The target is dCTP deaminase from an unclassified member of the Halobacteriales.

Target sequence: MTEDDVDTPFEAFWGDLLDDVEATAVEYREEGWETHELTVGDVTALYARDKPYGLDVLVPESEFDLVDDLREGTIFDSSEVYARTVGPTVFLLIVELASETNDAVLIPAYFNHTTDGELLDAAAEGDGMRVHVRSLGSDHRVTFRHEDYTLFEPDEDEGDAEGAETADGAAPE

Starting minibinder sequence: RFSFLDDLSDAERRNLLVWLREAGEEIYERGMRDSEAAYRFLEENRLNIFVRAYRRIAEEYRRQ

This is the structural model for those sequences.
Amino acid sequence: MTEDDVDTPFEAFWGDLLDDVEATAVEYREEGWETHELTVGDVTALYARDKPYGLDVLVPESEFDLVDDLREGTIFDSSEVYARTVGPTVFLLIVELASETNDAVLIPAYFNHTTDGELLDAAAEGDGMRVHVRSLGSDHRVTFRHEDYTLFEPDEDEGDAEGAETADGAAPE
Amino acid sequence: RFSFLDDLSDAERRNLLVWLREAGEEIYERGMRDSEAAYRFLEENRLNIFVRAYRRIAEEYRRQ
């Protein structure tokens, strides 16, 4: 249970994730969505027993207010989670979708699955993964819930092949 | 003057500039009175991009 002393892998790829947010937002806008890309200042994995569990995402006050207003004004009825594992870190692009208003909130996030793997345990034992949006001045959080927490799990490899790597992994498509 | 900005990607630079606008005044005001108070504010709020930059600048400034 020693302190994780690796502090560089997520920093090296954080910029890449931010580029992916911009590219993904373009794709959603081309499909008719109004996109709201959050400018994340920090992401903390919460899994202590005396606190709500989830990914705690710090955003600017104006963006928090926007998300809060959206949640009051419409229902977010679906989501997409794009995950890529780089070493000990799961990088995430979380997209919250309100199909009745065509609003898409794009939330870049991450967590260290080797030191903070208890987050996944909390999600499995609870009601899925929670993503909390907060600001420096907020007394509360706007929380999105993802029933299928496995979307946040580290991947073992790129192939989505089931099992048996030995024989049929060569087929393309 | 801020050469570390040249090392950031466009997206990282935009992100940093948004956060400078968001929290820069409070960071500045705390730093005017006590550099440790400013540093503590950054750590308590987990503003990691600023913590690294502020620590580097403060260390170089103090070492002459």

All structures and binding outcomes here are computed predictions, not measurements.

In trial 1, serine in place of the binder's Asn15, together with lysine in place of its Glu22, appears detrimental to predicted binding. Both positions lie in the first helix. Neither the starting design nor the variant settles into a reliable pose, so contacts cannot explain the decline. The starting sequence remains the working design.

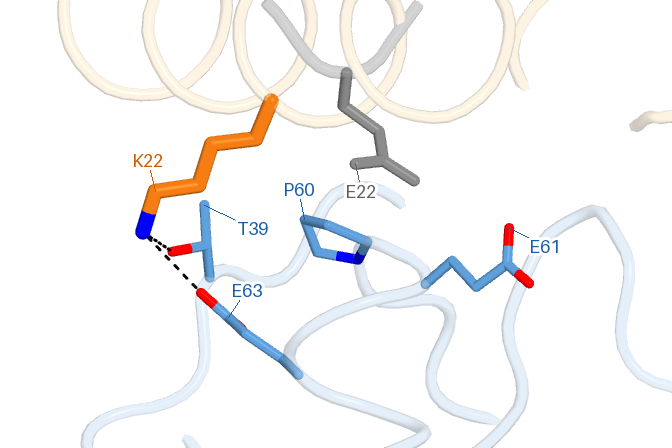
Lysine in place of binder Glu22 near target Thr39, Pro60, Glu61 and Glu63, with the old side chain gray, the new one orange and target residues blue. Only one of the repeated predictions is pictured each time, with dashes for its possible hydrogen bonds; some don't hold up in repeat predictions, and the text doesn't count them.

Following trial 2's substitutions, leucine in place of Glu12 and glutamine in place of Asn15, the modelled complex shows greatly improved binding. The first helix now has a defined seat: Leu12 rests on the target's Trp14, and Gln15 lies against target Leu18 and Thr39. Leucine plausibly suits an aromatic surface better than charged glutamate does, while glutamine reaches one carbon farther than asparagine. Their separate shares are unknown, and both enter the working design.

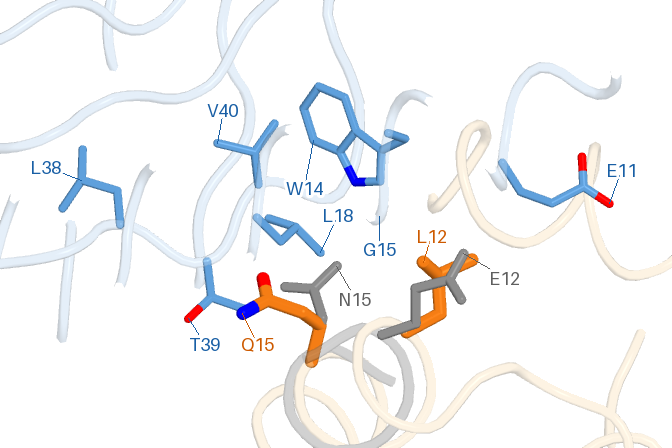
Leucine in place of Glu12 and glutamine in place of Asn15, with target Trp14, Leu18 and Thr39.

Trial 3 puts methionine in place of Arg46, in the loop before the binder's fourth helix, and the predicted interaction suffers severely. Arg46 forms a salt bridge with target Asp42 and touches target Leu136, though it also sits near the like charge of target Arg134. Methionine keeps a long side chain but cannot pair with Asp42, which may be a poor exchange. The variant has no dependable pose, and Arg46 stays.

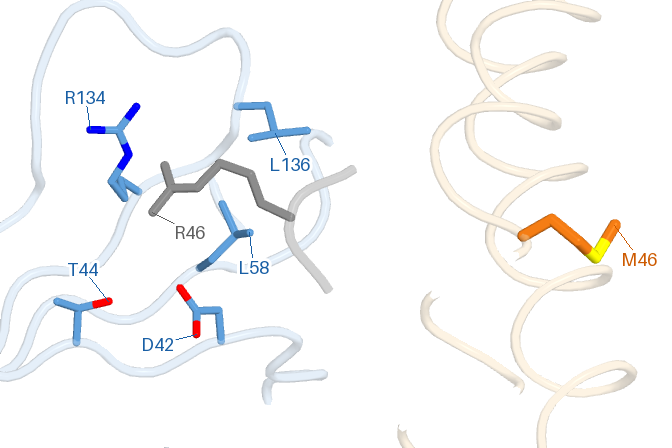
Methionine in place of Arg46, laid onto the earlier pose, with target Asp42, Arg134 and Leu136.

Trial 4 combines tyrosines in place of Arg46 and Leu47, serine in place of Asn48 and leucine in place of Ile49. According to the structural model, these sharply decrease binding. In the working design, Leu47 leans on target Gly41, Asn48 hydrogen-bonds to target Asp42, and both Asn48 and Ile49 make backbone hydrogen bonds with Gly41. Rewriting this stretch leaves the binder without a clear placement, though no one substitution can be blamed. None is kept.

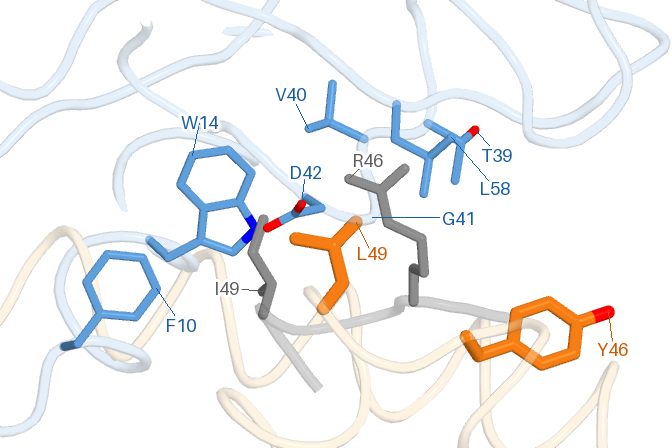
Leucine in place of Ile49 and tyrosine in place of Arg46, laid onto the earlier pose, with target Phe10, Trp14, Gly41 and Asp42.

In trial 5, leucine in place of Ile49 alone appears highly detrimental to predicted binding. Near the start of the fourth helix, Ile49 nestles among the target's Phe10, Trp14, Val40, Gly41, Asp42 and Tyr110, and with leucine the pose becomes uncertain. The two side chains are equal in size and similarly hydrophobic, but isoleucine branches closer to the backbone. This largely aromatic site therefore seems to select for shape, and Ile49 is retained.

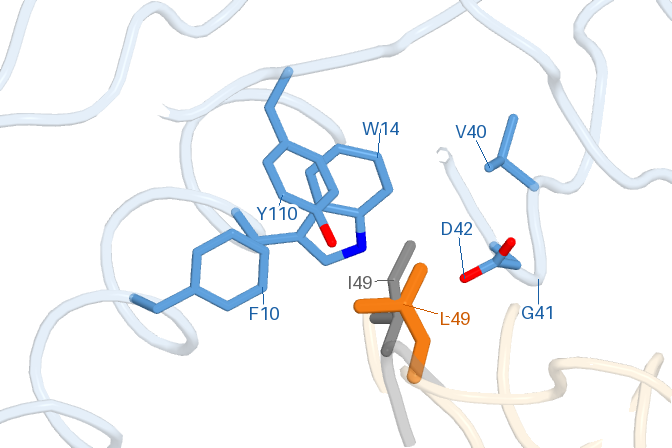
Leucine in place of Ile49, with target Phe10, Trp14, Val40 and Tyr110.

Following arginine in place of Leu12 in trial 6, the modelled complex shows badly impaired binding. Leucine's contact with target Trp14 gives way to an unresolved pose. Arginine can stack on tryptophan in other settings, but a compact nonpolar group seems to fit better here, in keeping with the earlier move away from glutamate. Leu12 stays.

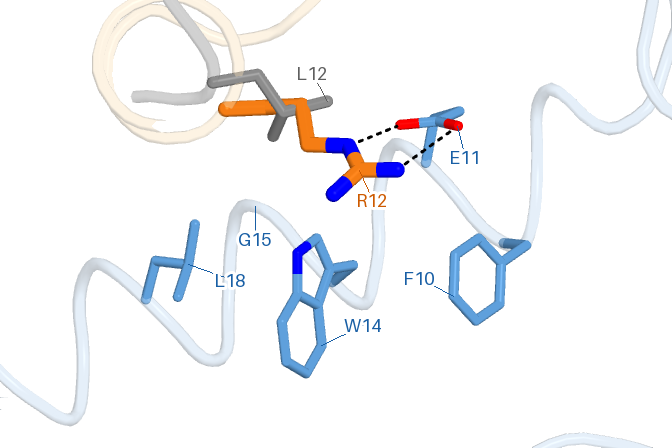
Arginine in place of Leu12, with target Phe10, Glu11, Trp14 and Leu18.

With glycine in place of Arg46 in trial 7, the predicted interaction benefits. The salt bridge to target Asp42 disappears, and glycine only grazes target Gly41, Asp42 and Leu58. Elsewhere, binder Arg14 gains a salt bridge with target Glu22, and binder Trp19 gains contact with target Val40 and Leu136. Relief from the repulsion of target Arg134 cannot be the whole explanation, since methionine removes that too. More likely, glycine's small size and backbone freedom let the loop settle, outweighing the lost charge pair. Gly46 joins the working design.

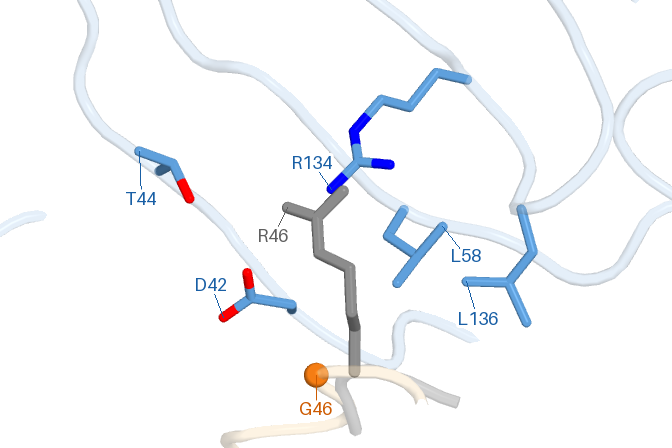
Glycine in place of Arg46, with target Asp42, Leu58, Arg134 and Leu136.

According to the structural model, trial 8's glutamine in place of Leu47 and methionine in place of Asn48 greatly decrease binding. Leu47 now lies against target Gly41 and Leu58, where glutamine would bring a polar group. Methionine, in turn, lacks the amide that suits Asn48 to hydrogen bonding with target Asp42. Either mismatch could account for the loss of a convincing pose, and the pair is dropped.

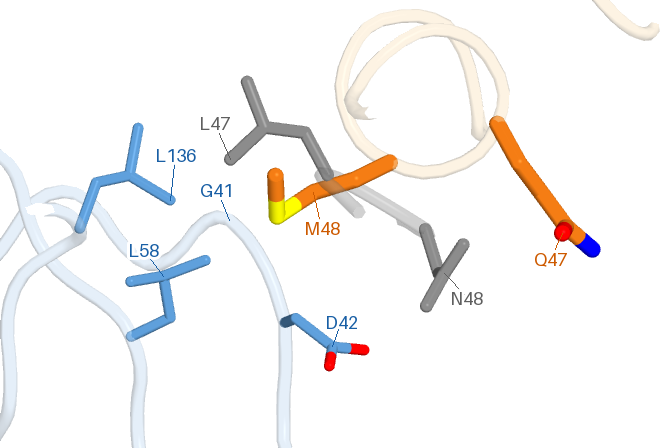
Methionine in place of Asn48 and glutamine in place of Leu47, laid onto the earlier pose, with target Gly41, Asp42 and Leu58.

In trial 9, aspartate in place of Glu26 appears essentially inconsequential for predicted binding. Neither residue makes lasting contact with the target from this position in the second helix, so shortening the side chain while keeping its charge probably disturbs little. The working design keeps Glu26.

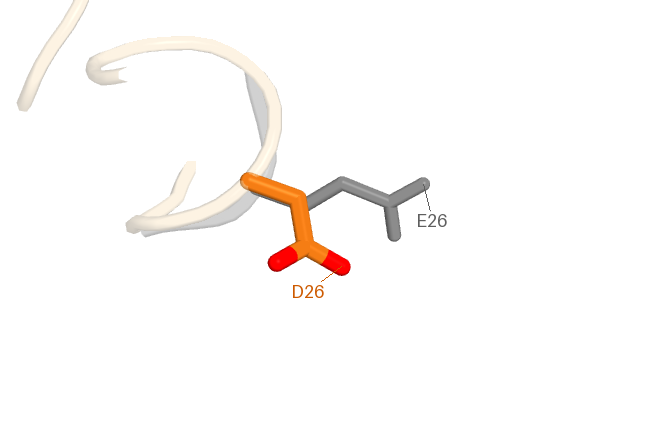
Aspartate in place of Glu26, with no target residue close enough to draw.

Trial 10 brings glutamine in place of Leu12, lysine in place of Leu47, leucine in place of Asn48 and proline in place of Ile49. Following these, the modelled complex shows heavily impaired binding. Leu12 had been touching target Glu11 and Trp14, and now both it and Leu47 turn polar. Proline also lacks the backbone NH that an ordinary residue at position 49 can offer target Gly41. With no trustworthy pose, these possible causes cannot be separated, and all are discarded.

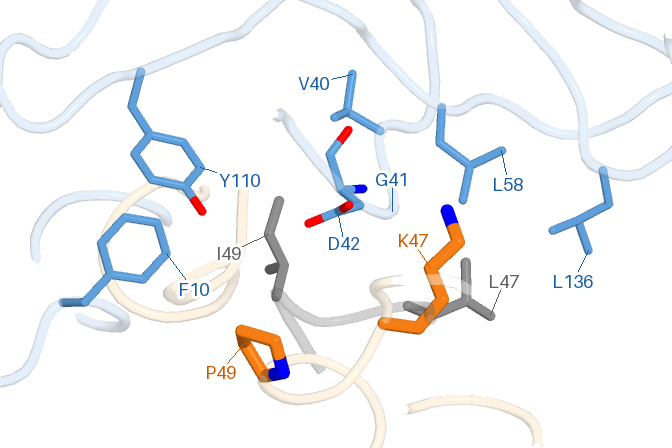
Proline in place of Ile49 and lysine in place of Leu47, laid onto the earlier pose, with target Phe10, Gly41, Leu58 and Tyr110.

Trial 11 has glutamates in place of Leu12 and Asn48, phenylalanine in place of Asn45 and threonine in place of Ile49, and the predicted interaction suffers greatly. Asn45, in the third helix, normally touches target Leu136, but the variant cannot be placed reliably. The glutamates would put negative charges near target Glu11 and Asp42. Threonine keeps isoleucine's branching but is smaller and more polar, probably a poor filler for the aromatic site. The working design is unchanged.

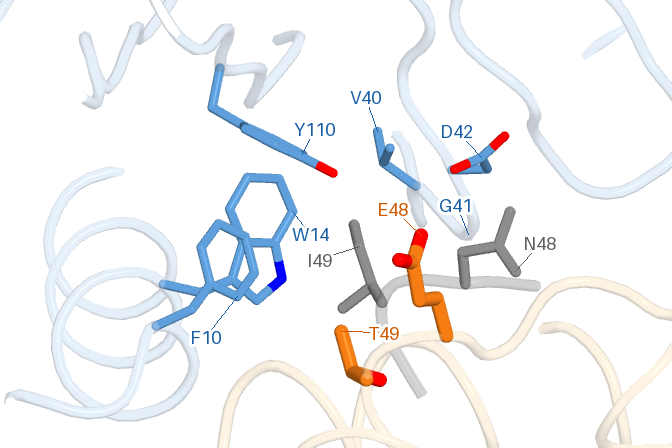
Threonine in place of Ile49 and glutamate in place of Asn48, laid onto the earlier pose, with target Phe10, Trp14, Asp42 and Tyr110.

According to the structural model, trial 12's asparagine in place of Ser3 and valine in place of Ala37 leave binding about the same. Position 3 is in the binder's opening loop and position 37 in its third helix. Neither engages the target steadily before or after, which fits the neutral result. Neither substitution is carried forward.

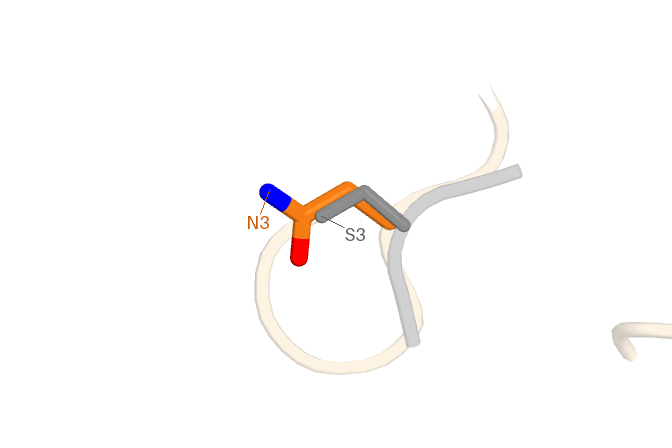
Asparagine in place of Ser3, with no target residue within drawing range.

In trial 13, tryptophan in place of Asn45 with leucine in place of Ile49 appears very detrimental to predicted binding. A large ring might seem a good partner for target Leu136, but no stable placement emerges. Leu49 was already damaging alone, so this shows only that tryptophan does not rescue it. Both are set aside.

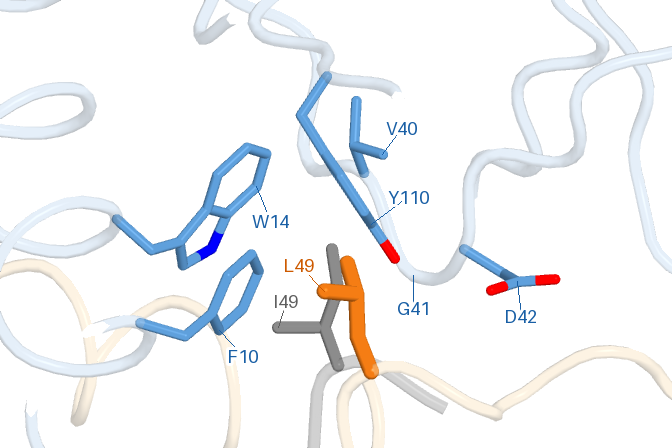
Leucine in place of Ile49, with target Trp14, Val40, Gly41 and Tyr110.

Following arginine in place of the binder's Glu22 in trial 14, the modelled complex shows strongly impaired binding. From the first helix, Glu22 lies against target Pro60 and Glu61 and hydrogen-bonds to Ser62 and the backbone of Glu61. The nearby acidic residues might suggest a positive partner, yet arginine leaves the pose undefined. The site probably needs a hydrogen-bond acceptor, and arginine's side chain is a donor. Lysine, also a donor, was part of the unfavorable pair in trial 1. Glu22 remains.

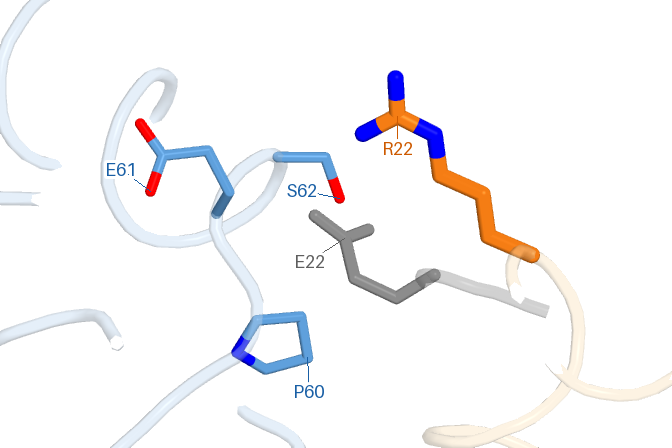
Arginine in place of binder Glu22, laid onto the earlier pose, with target Pro60, Glu61 and Ser62.

With tyrosine in place of Arg52 in trial 15, the predicted interaction suffers markedly. Arg52 extends from the fourth helix to lie on target Phe10, whereas the tyrosine variant finds no secure pose. A flexible, positive side chain may suit this ring and its acidic surroundings better than a rigid aromatic one, although the contacts do not settle the reason. Arg52 is kept.

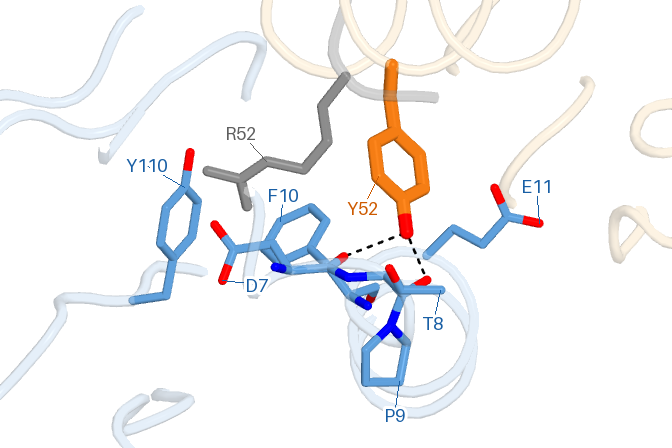
Tyrosine in place of Arg52, with target Asp7, Phe10, Glu11 and Tyr110.

According to the structural model, trial 16's glutamate in place of Leu47 and proline in place of Ile49 steeply decrease binding. Glutamate would set a charge where leucine meets target Gly41 and Leu58, while proline would alter both the backbone pairing with Gly41 and the fit among the aromatic rings. The pose is no longer credible, and neither substitution is adopted.

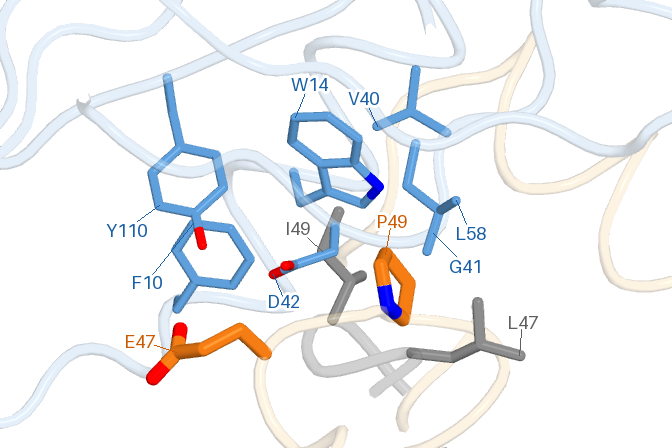
Proline in place of Ile49 and glutamate in place of Leu47, laid onto the earlier pose, with target Trp14, Gly41, Asp42 and Leu58.

In trial 17, glutamine in place of Leu12 with proline in place of Ile49 appears deeply detrimental to predicted binding. Leu12 and Ile49 both touch target Trp14, from different helices, so replacing them together plausibly strips away much of that ring's nonpolar cover. The binder loses its defined position, and the working design stands.

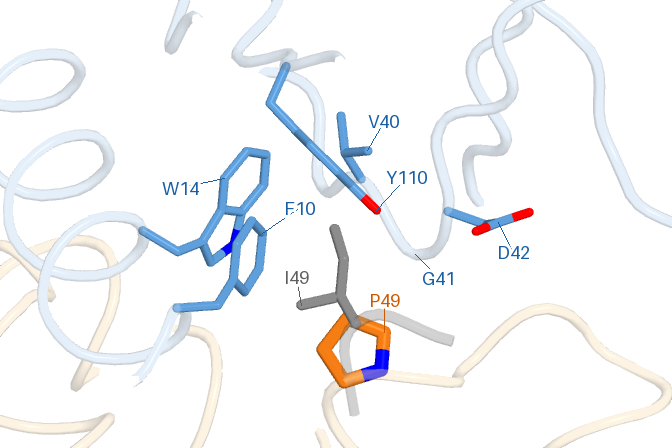
Proline in place of Ile49, laid onto the earlier pose, with target Phe10, Trp14, Gly41 and Tyr110.

Trial 18 introduces arginine in place of Asp7, threonine in place of Ile27, arginine in place of Tyr28 and valine in place of Gly31. Following these, the modelled complex shows improved binding. Position 7 is in a loop and the others are in the second helix, and none holds a steady target contact before or after. The contacts that binder Arg14 and Trp19 gained in trial 7 are actually lost, so the contacts do not explain the gain. An effect on the binder's fold or overall charge is possible, but no single substitution can be credited. All four enter the working design.

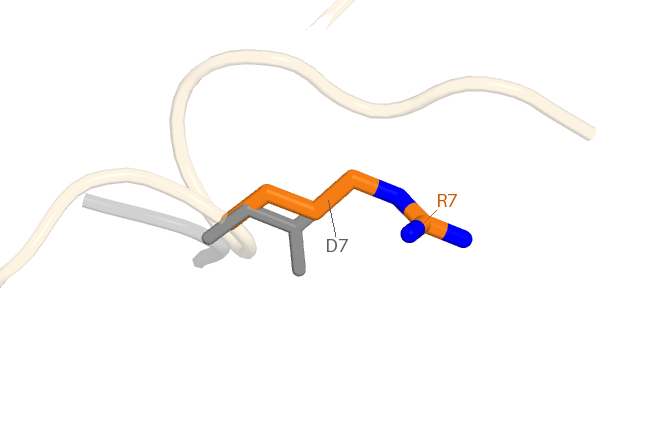
Arginine in place of binder Asp7, with no target residue near enough to show.

This is the best design overall, carrying Arg7, Leu12, Gln15, Thr27, Arg28, Val31 and Gly46. It has a confidently modelled interface and is predicted to bind far better than the starting design.

Final sequence: RFSFLDRLSDALRRQLLVWLREAGEETRERVMRDSEAAYRFLEENGLNIFVRAYRRIAEEYRRQ

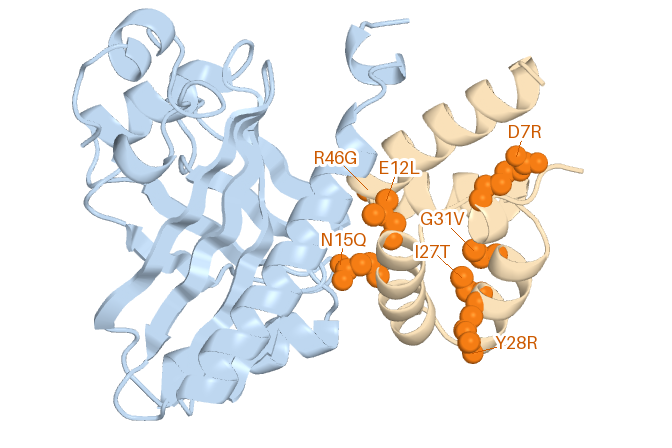
The whole final complex, with the target pale blue, the binder pale orange and side chains that differ from the start as orange spheres.

For this target, the predictions favor a closely fitted nonpolar cover for its aromatic patch. Binder Ile49 sits against target Trp14, Val40 and Tyr110, Leu12 also covers Trp14, and Arg52 lies on Phe10. Beside the patch, binder Asn48 and Ile49 pair through their backbones with target Gly41, and Asn48 hydrogen-bonds to Asp42. The preceding loop does best with glycine at 46 and nonpolar leucine at 47, though position 47 was never varied alone.

Along the first helix, the models favor glutamine at 15 against target Leu18 and Thr39, and an acceptor such as glutamate at 22, which ends up hydrogen-bonded to target Ser62. Other contacts in the final model go untested. Binder Trp19 hydrogen-bonds to the backbone of target Thr39 and rests on Gly41 and Leu58 through Pro60, while binder Arg56 forms a salt bridge with target Glu11.

The predictions argue against charge at binder position 12, arginine at 22, methionine at 46, tyrosine at 52 and even a swap as mild as leucine at 49. Combinations that rewrite positions 47 to 49 fare consistently poorly, whereas positions away from the target tolerate change and can even improve predicted binding.